Designing a minibinder for a bacterial PadR family transcriptional regulator

The target, a PadR family transcriptional regulator: MPKGDFLGEFELFVLLALVHLGEDAYGVTIRQEIERRTDRAVAIGAVYATLARLQDKGLVRHAISEPQPIQGGRARKCFTLTPAGDRALAHTTGMLARMMHGWRPRTQPR

The starting binder: ESEDELFERMESAILTKDKEGMVDVFAKLFGISKSLARRIVEKLLKKGKIDLGIIAKALNSDPETLLDV

All structures and binding outcomes here are computer predictions, not measurements.

Q: Glu8, in helix 1 of the starting binder, rests against target Val28 and forms salt bridges with Arg74 and Arg76. With Glu8Trp, would you expect a stronger or weaker binder?

A: Weaker, by prediction, with no reliable placement on the target. A bulky, neutral ring cannot form salt bridges with the two arginines, which probably explains the loss. The starting binder remains the current lead.

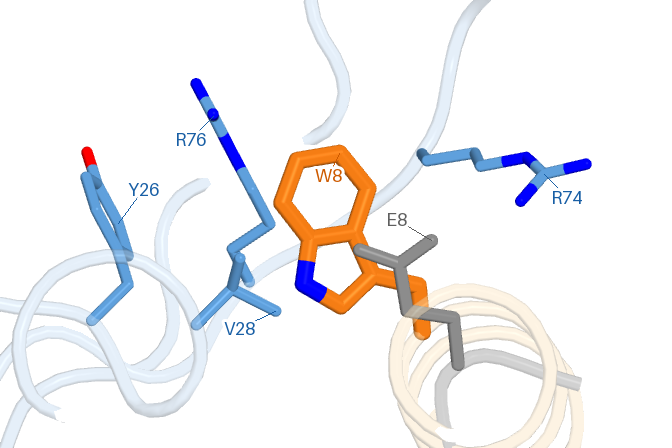
Glu8Trp is shown with target Val28, Arg74 and Arg76, with the old side chain gray, the new one orange and the target's residues blue. Throughout, dashed lines are the polar contacts of just the one model drawn; some don't hold up in repeat predictions, and the text doesn't count them.

Q: Binder Phe7 lies against target Ile44, Gly45 and Tyr48, while binder Glu8 pairs with the two arginines and Ser12 grazes target Arg74. Is a colleague right to expect poorer binding from Phe7Trp, Glu8Trp and Ser12Gln together?

A: Yes, predicted binding falls, and the new contacts are uncertain. The acid at position 8 is missing again, and tryptophan may be too large at 7, though their effects cannot be separated here.

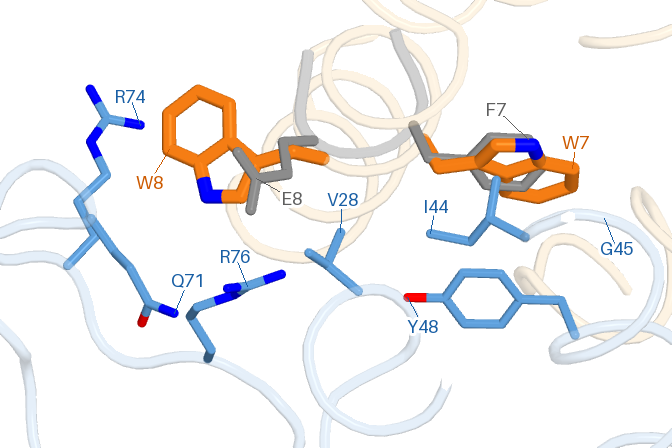
Phe7Trp and Glu8Trp appear with target Val28, Ile44, Tyr48, Arg74 and Arg76.

Q: Binder Glu11 hydrogen bonds to the backbone of target Lys77, which binder Asp51 brushes from a loop. Binder Leu15 touches target Ala75, and binder Lys57 meets target Ala49 and Ala52 and pairs with target Asp56. Would I regret ordering Glu11Tyr, Leu15Asp, Asp51Glu and Lys57Tyr?

A: Probably, since modelled binding gets worse. No clear arrangement emerges, but putting a charge at a hydrophobic contact and giving up a salt bridge could both contribute.

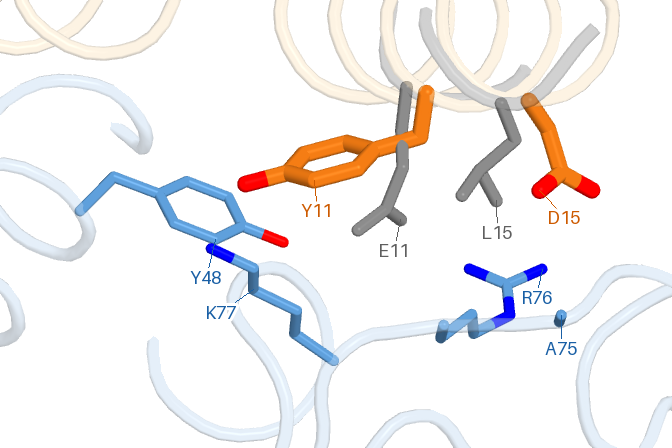
Glu11Tyr and Leu15Asp are overlaid on the earlier design's pose, beside target Tyr48, Ala75, Arg76 and Lys77.

Q: Binder Glu3 skims target Ala43 and Ile44, while binder Glu11, Leu15 and Asp51 face target Ala75 or Lys77. What happens to binding with Glu3Asp, Glu11Asn, Leu15Ile and Asp51Arg?

A: It is predicted to go down, and the binder's position is in doubt. Asparagine may be too short to reach the backbone of target Lys77, but any of the four mutations could be responsible.

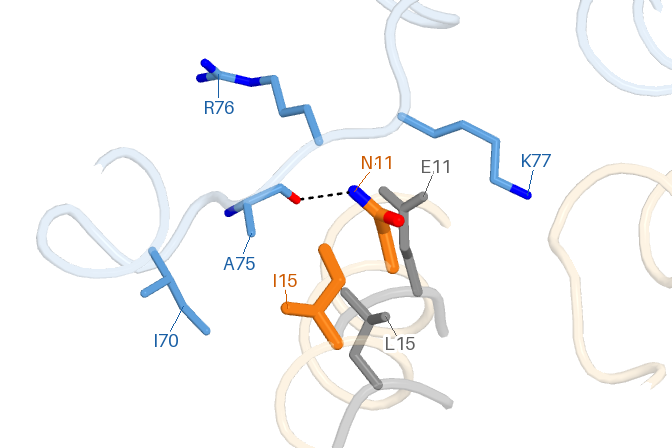
Glu11Asn and Leu15Ile are drawn with target Ile70, Ala75, Arg76 and Lys77.

Q: Binder Ala56, in helix 4, nestles against target Gly45, Tyr48 and Ala49, sharing that surface with binder Phe7 and Lys57. Does combining Phe7Thr, Ala56Arg and Lys57Ala raise, lower or preserve binding?

A: It lowers predicted binding and leaves no trustworthy complex. Plausibly threonine covers less surface than the ring it replaces, and arginine crowds a space suited to a methyl group.

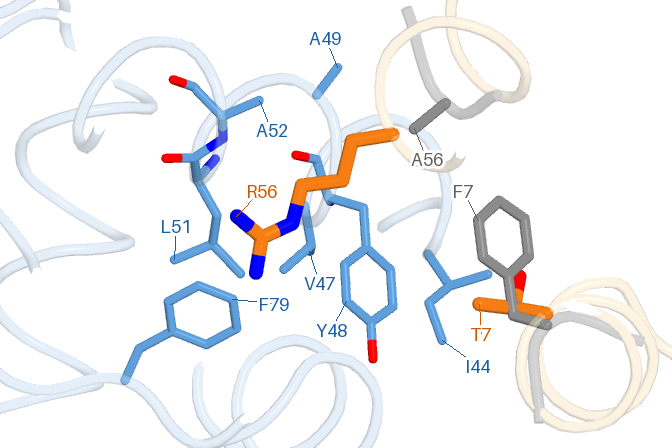
Ala56Arg and Phe7Thr are overlaid on the earlier design's pose, near target Ile44, Tyr48, Ala49 and Ala52.

Q: Binder Leu52, also in helix 4, leans on target Tyr48. Would you call the Leu52Met design a stronger or weaker binder?

A: Much stronger, in the prediction. Met52 still touches Tyr48, and binder Glu11 now lies against that tyrosine and hydrogen bonds to it. Flexible, unbranched methionine may let both helices settle around the ring. The gain comes even though binder Arg9 now approaches the like charge of target Arg74. This design becomes the current lead.

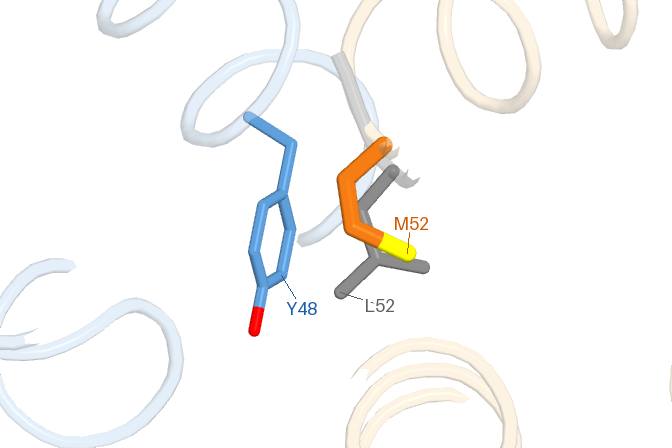
Leu52Met is shown beside target Tyr48.

Q: In the current lead, Glu8 contacts target Val28 and Arg76, Ser12 touches target Arg74, and Met52 and Ala56 both meet target Tyr48. My colleague expects Glu8Met, Ser12Val, Met52Val and Ala56Leu to weaken binding. Do you agree?

A: Yes, computed binding is far poorer, without a dependable structure. The design gives up both an acid and the helpful methionine, and leucine may not fit at 56.

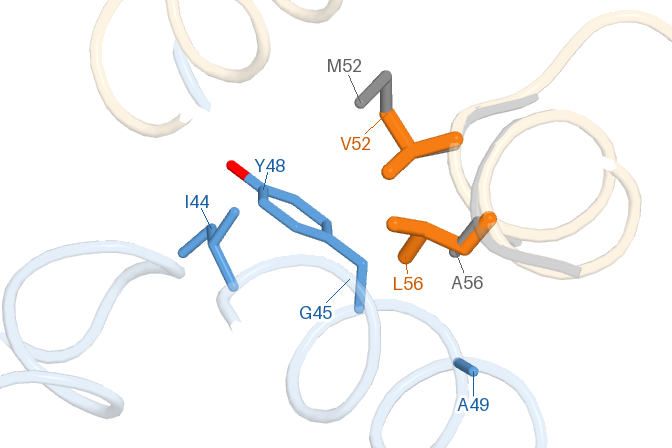
Ala56Leu and Met52Val are overlaid on the earlier design's pose, with target Ile44, Gly45, Tyr48 and Ala49.

Q: Binder Glu3 now rests on target Ile44, and binder Leu15 on target Ile64, Ala75, Arg76 and Lys77. Binder Ala56 still faces target Gly45. Would I regret ordering Glu3Ile, Leu15Glu and Ala56Leu?

A: Probably, as predicted binding gets much worse and the contacts are unresolved. Crowding at 56 is again a suspect, as is the loss of hydrophobic contact at 15.

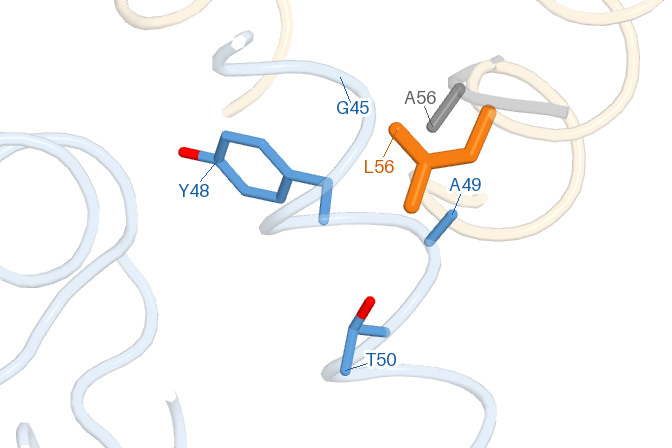
Ala56Leu is overlaid on the earlier design's pose, among target Gly45, Tyr48, Ala49 and Thr50.

Q: Binder Asp4 touches target Val28 and forms a salt bridge with Arg31, while binder Glu3 and Phe7 share target Ile44. What happens to binding with Glu3Lys, Asp4Pro and Phe7Tyr?

A: It drops sharply in the model, which finds no convincing fit. Proline removes the acid and may distort helix 1, although the charge reversal or the added hydroxyl could also matter.

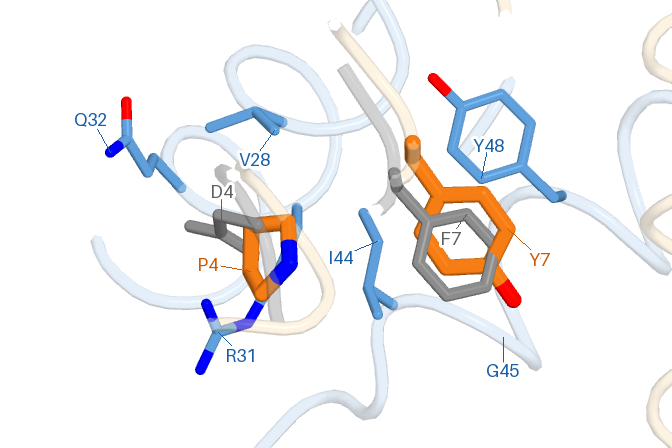
Phe7Tyr and Asp4Pro appear with target Val28, Arg31, Ile44, Gly45 and Tyr48.

Q: Binder Glu11 lies against target Tyr48, Arg76 and Lys77, hydrogen bonding to the tyrosine and to the lysine's backbone. Does Glu11Gly raise, lower or preserve binding?

A: It greatly lowers predicted binding, and the binder can no longer be placed reliably. Glycine has no side chain to link these parts of the target, and it may also loosen the helix.

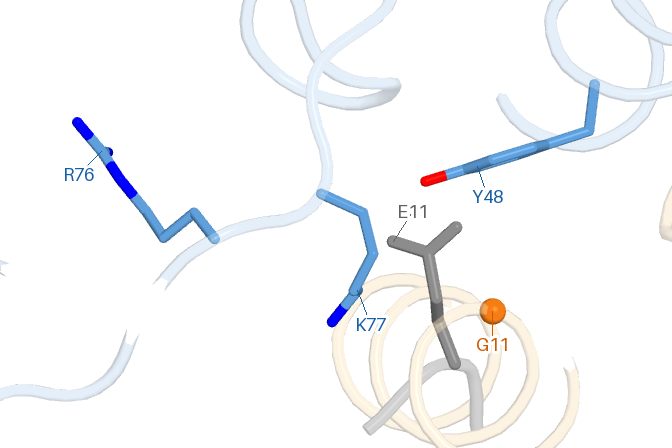
Glu11Gly is drawn with target Tyr48, Arg76 and Lys77.

Q: Binder Leu15 covers target Ile64, Ala75, Arg76 and Lys77. Would Leu15Met make a stronger or weaker binder?

A: Weaker, the model suggests. Met15 keeps three partners but loses Lys77. Binder Glu11 also loses its contact with target Arg76 and its hydrogen bond to the Lys77 backbone, while binder Arg9 moves clear of target Arg74. Leucine's branched shape may help seat this stretch of helix.

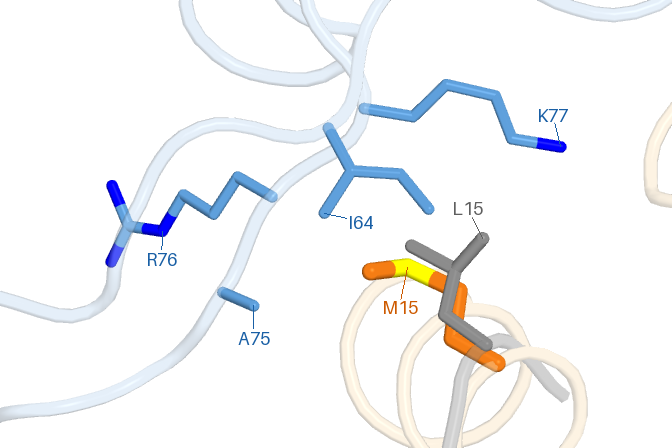
Leu15Met is shown with target Ile64, Ala75, Arg76 and Lys77.

Q: Glu11Gln keeps the size of the binder side chain that links target Tyr48, Arg76 and Lys77, but makes it neutral. Is my colleague right that it binds more poorly than the current lead?

A: Yes, far more poorly by prediction. Gln11 retains both hydrogen bonds, yet it no longer touches target Arg76, and binder Leu15 loses target Lys77. Negative charge beside these basic residues probably matters in a way that hydrogen bonds alone cannot replace.

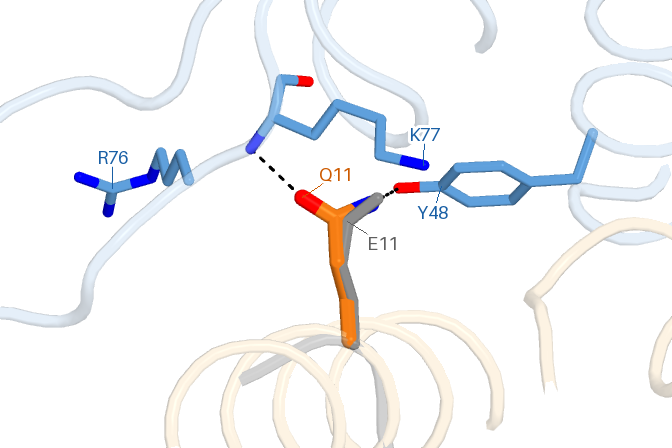
Glu11Gln appears beside target Tyr48, Arg76 and Lys77.

Q: In the current lead, Glu5, Leu29, Lys57 and Thr65, in helices 1, 2, 4 and 5 respectively, make no lasting contact with the target. Would I regret ordering Glu5Asp, Leu29Ile, Lys57Glu and Thr65Ser?

A: No, predicted binding improves. Binder Glu57 forms a salt bridge with target Arg53, binder Asp5 grazes target Arg74, and the other two stay out of contact. The new charge pair is the likeliest explanation, though it is not tested alone. All four mutations pass into the current lead.

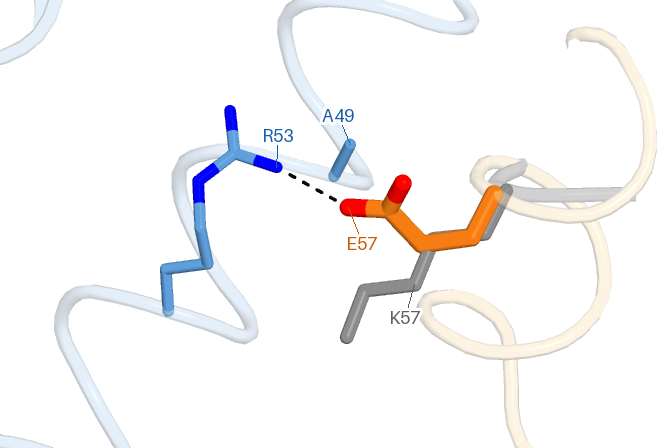
Lys57Glu is drawn with target Ala49 and Arg53.

Q: Binder Val23 and Phe26, in helix 2, have no consistent target partners, and binder Leu59, in helix 4, only brushes target Gly45. What happens to binding with Val23Ile, Phe26Leu and Leu59Ile?

A: It is expected to go up. None of the new side chains holds a target contact, although binder Glu57 now rests on target Ala49. The contacts do not fully explain the gain, which may reflect repacking within the binder. The current lead takes on all three mutations.

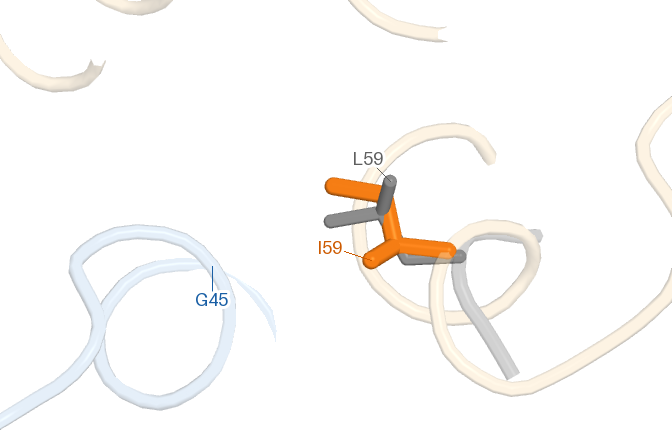
Leu59Ile is shown with target Gly45.

Q: Binder Asp5 and Ser12 sit by target Arg74, binder Leu15 covers its four partners, and binder Glu57 engages target Ala49 and Arg53. Does combining Asp5Glu, Ser12Asp, Leu15Phe and Glu57Phe raise, lower or preserve binding?

A: It lowers computed binding by a wide margin. Binder Asp12 gains a salt bridge to target Arg74, but binder Glu8 loses its own, and Arg9 no longer packs there. Binder Glu11 gains a hydrogen bond to target Tyr48 while losing Arg76. Binder Phe15 reaches only target Ile64 and Lys77, and binder Glu5 and Phe57 have no stable partners. The losses apparently outweigh the new bonds.

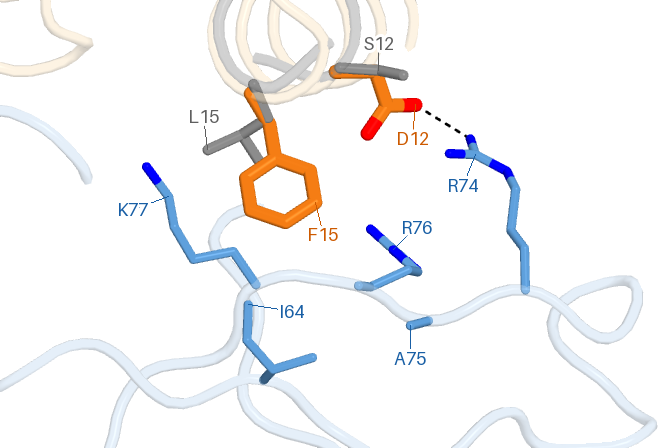
Leu15Phe and Ser12Asp appear with target Ile64, Arg74, Ala75, Arg76 and Lys77.

Q: Binder Asp4 pairs with target Arg31, while binder Met52 and Ala56 lie against target Tyr48. With Asp4Glu, Met52Ala and Ala56His, would you expect a stronger or weaker binder?

A: Much weaker, as modelled, with an uncertain interface. Position 4 keeps its charge, so suspicion falls more on shortening 52 and enlarging 56, though the longer acid could contribute.

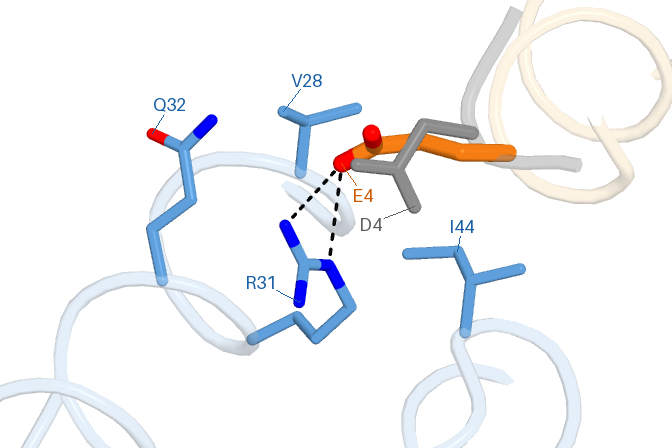
Asp4Glu is drawn with target Val28, Arg31, Gln32 and Ile44.

Q: Binder Asp4 meets target Arg31, binder Arg9 lies against target Arg74, and binder Glu11 and Met52 share target Tyr48. My colleague thinks Asp4Gln, Arg9Glu, Glu11Asp and Met52Phe together weaken binding. Is that so?

A: Yes, the predicted loss is large, and no clear binding mode remains. Any relief of repulsion at 9 may be outweighed by a missing charge at 4, a shorter reach at 11 or a rigid ring at 52.

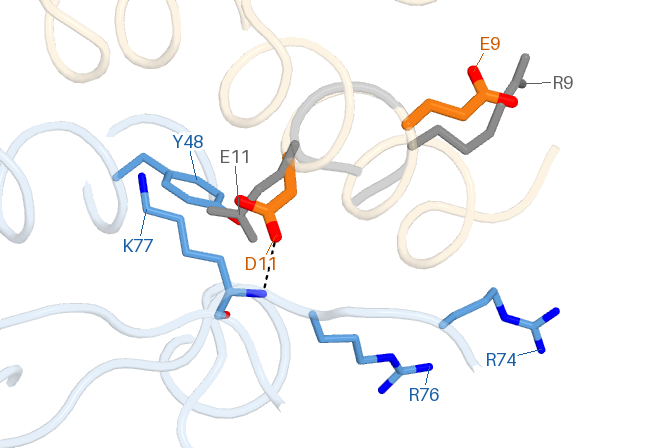
Glu11Asp and Arg9Glu are shown with target Tyr48, Arg74, Arg76 and Lys77.

The best design overall carries Glu5Asp, Val23Ile, Phe26Leu, Leu29Ile, Leu52Met, Lys57Glu, Leu59Ile and Thr65Ser. It has a confidently modelled interface and is predicted to bind far better than the starting binder.

Its sequence: ESEDDLFERMESAILTKDKEGMIDVLAKIFGISKSLARRIVEKLLKKGKIDMGIIAEAINSDPESLLDV

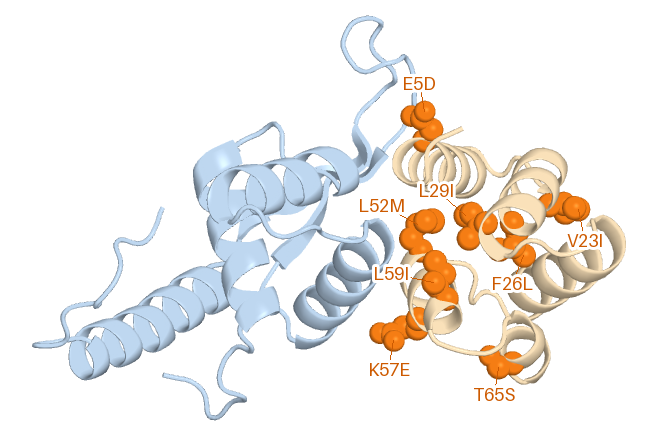
The final complex has the target in pale blue and the binder in pale orange, with side chains that differ from the start as orange spheres.

The predictions favor a binder that offers acids to this target's basic residues: Asp4 for target Arg31, Glu8 for target Arg74 and Arg76, Glu11 for target Arg76 and Lys77, and Glu57 for target Arg53. The evidence is clearest at position 11, where even glutamine is a poor substitute.

They also favor a close hydrophobic fit around target Tyr48, from the binder's aromatic Phe7, flexible Met52 and small Ala56, with branched Leu15 covering target Ile64 and Ala75. Single mutations support the choices at 8, 11, 15 and 52, while those at 4, 7, 56 and 57 rest on contacts and combined mutations.

The predictions argue against removing those acids, enlarging binder positions 7 or 56, replacing Leu15, or adding a salt bridge at the expense of existing contacts. Conservative hydrophobic swaps outside the interface may add to predicted binding.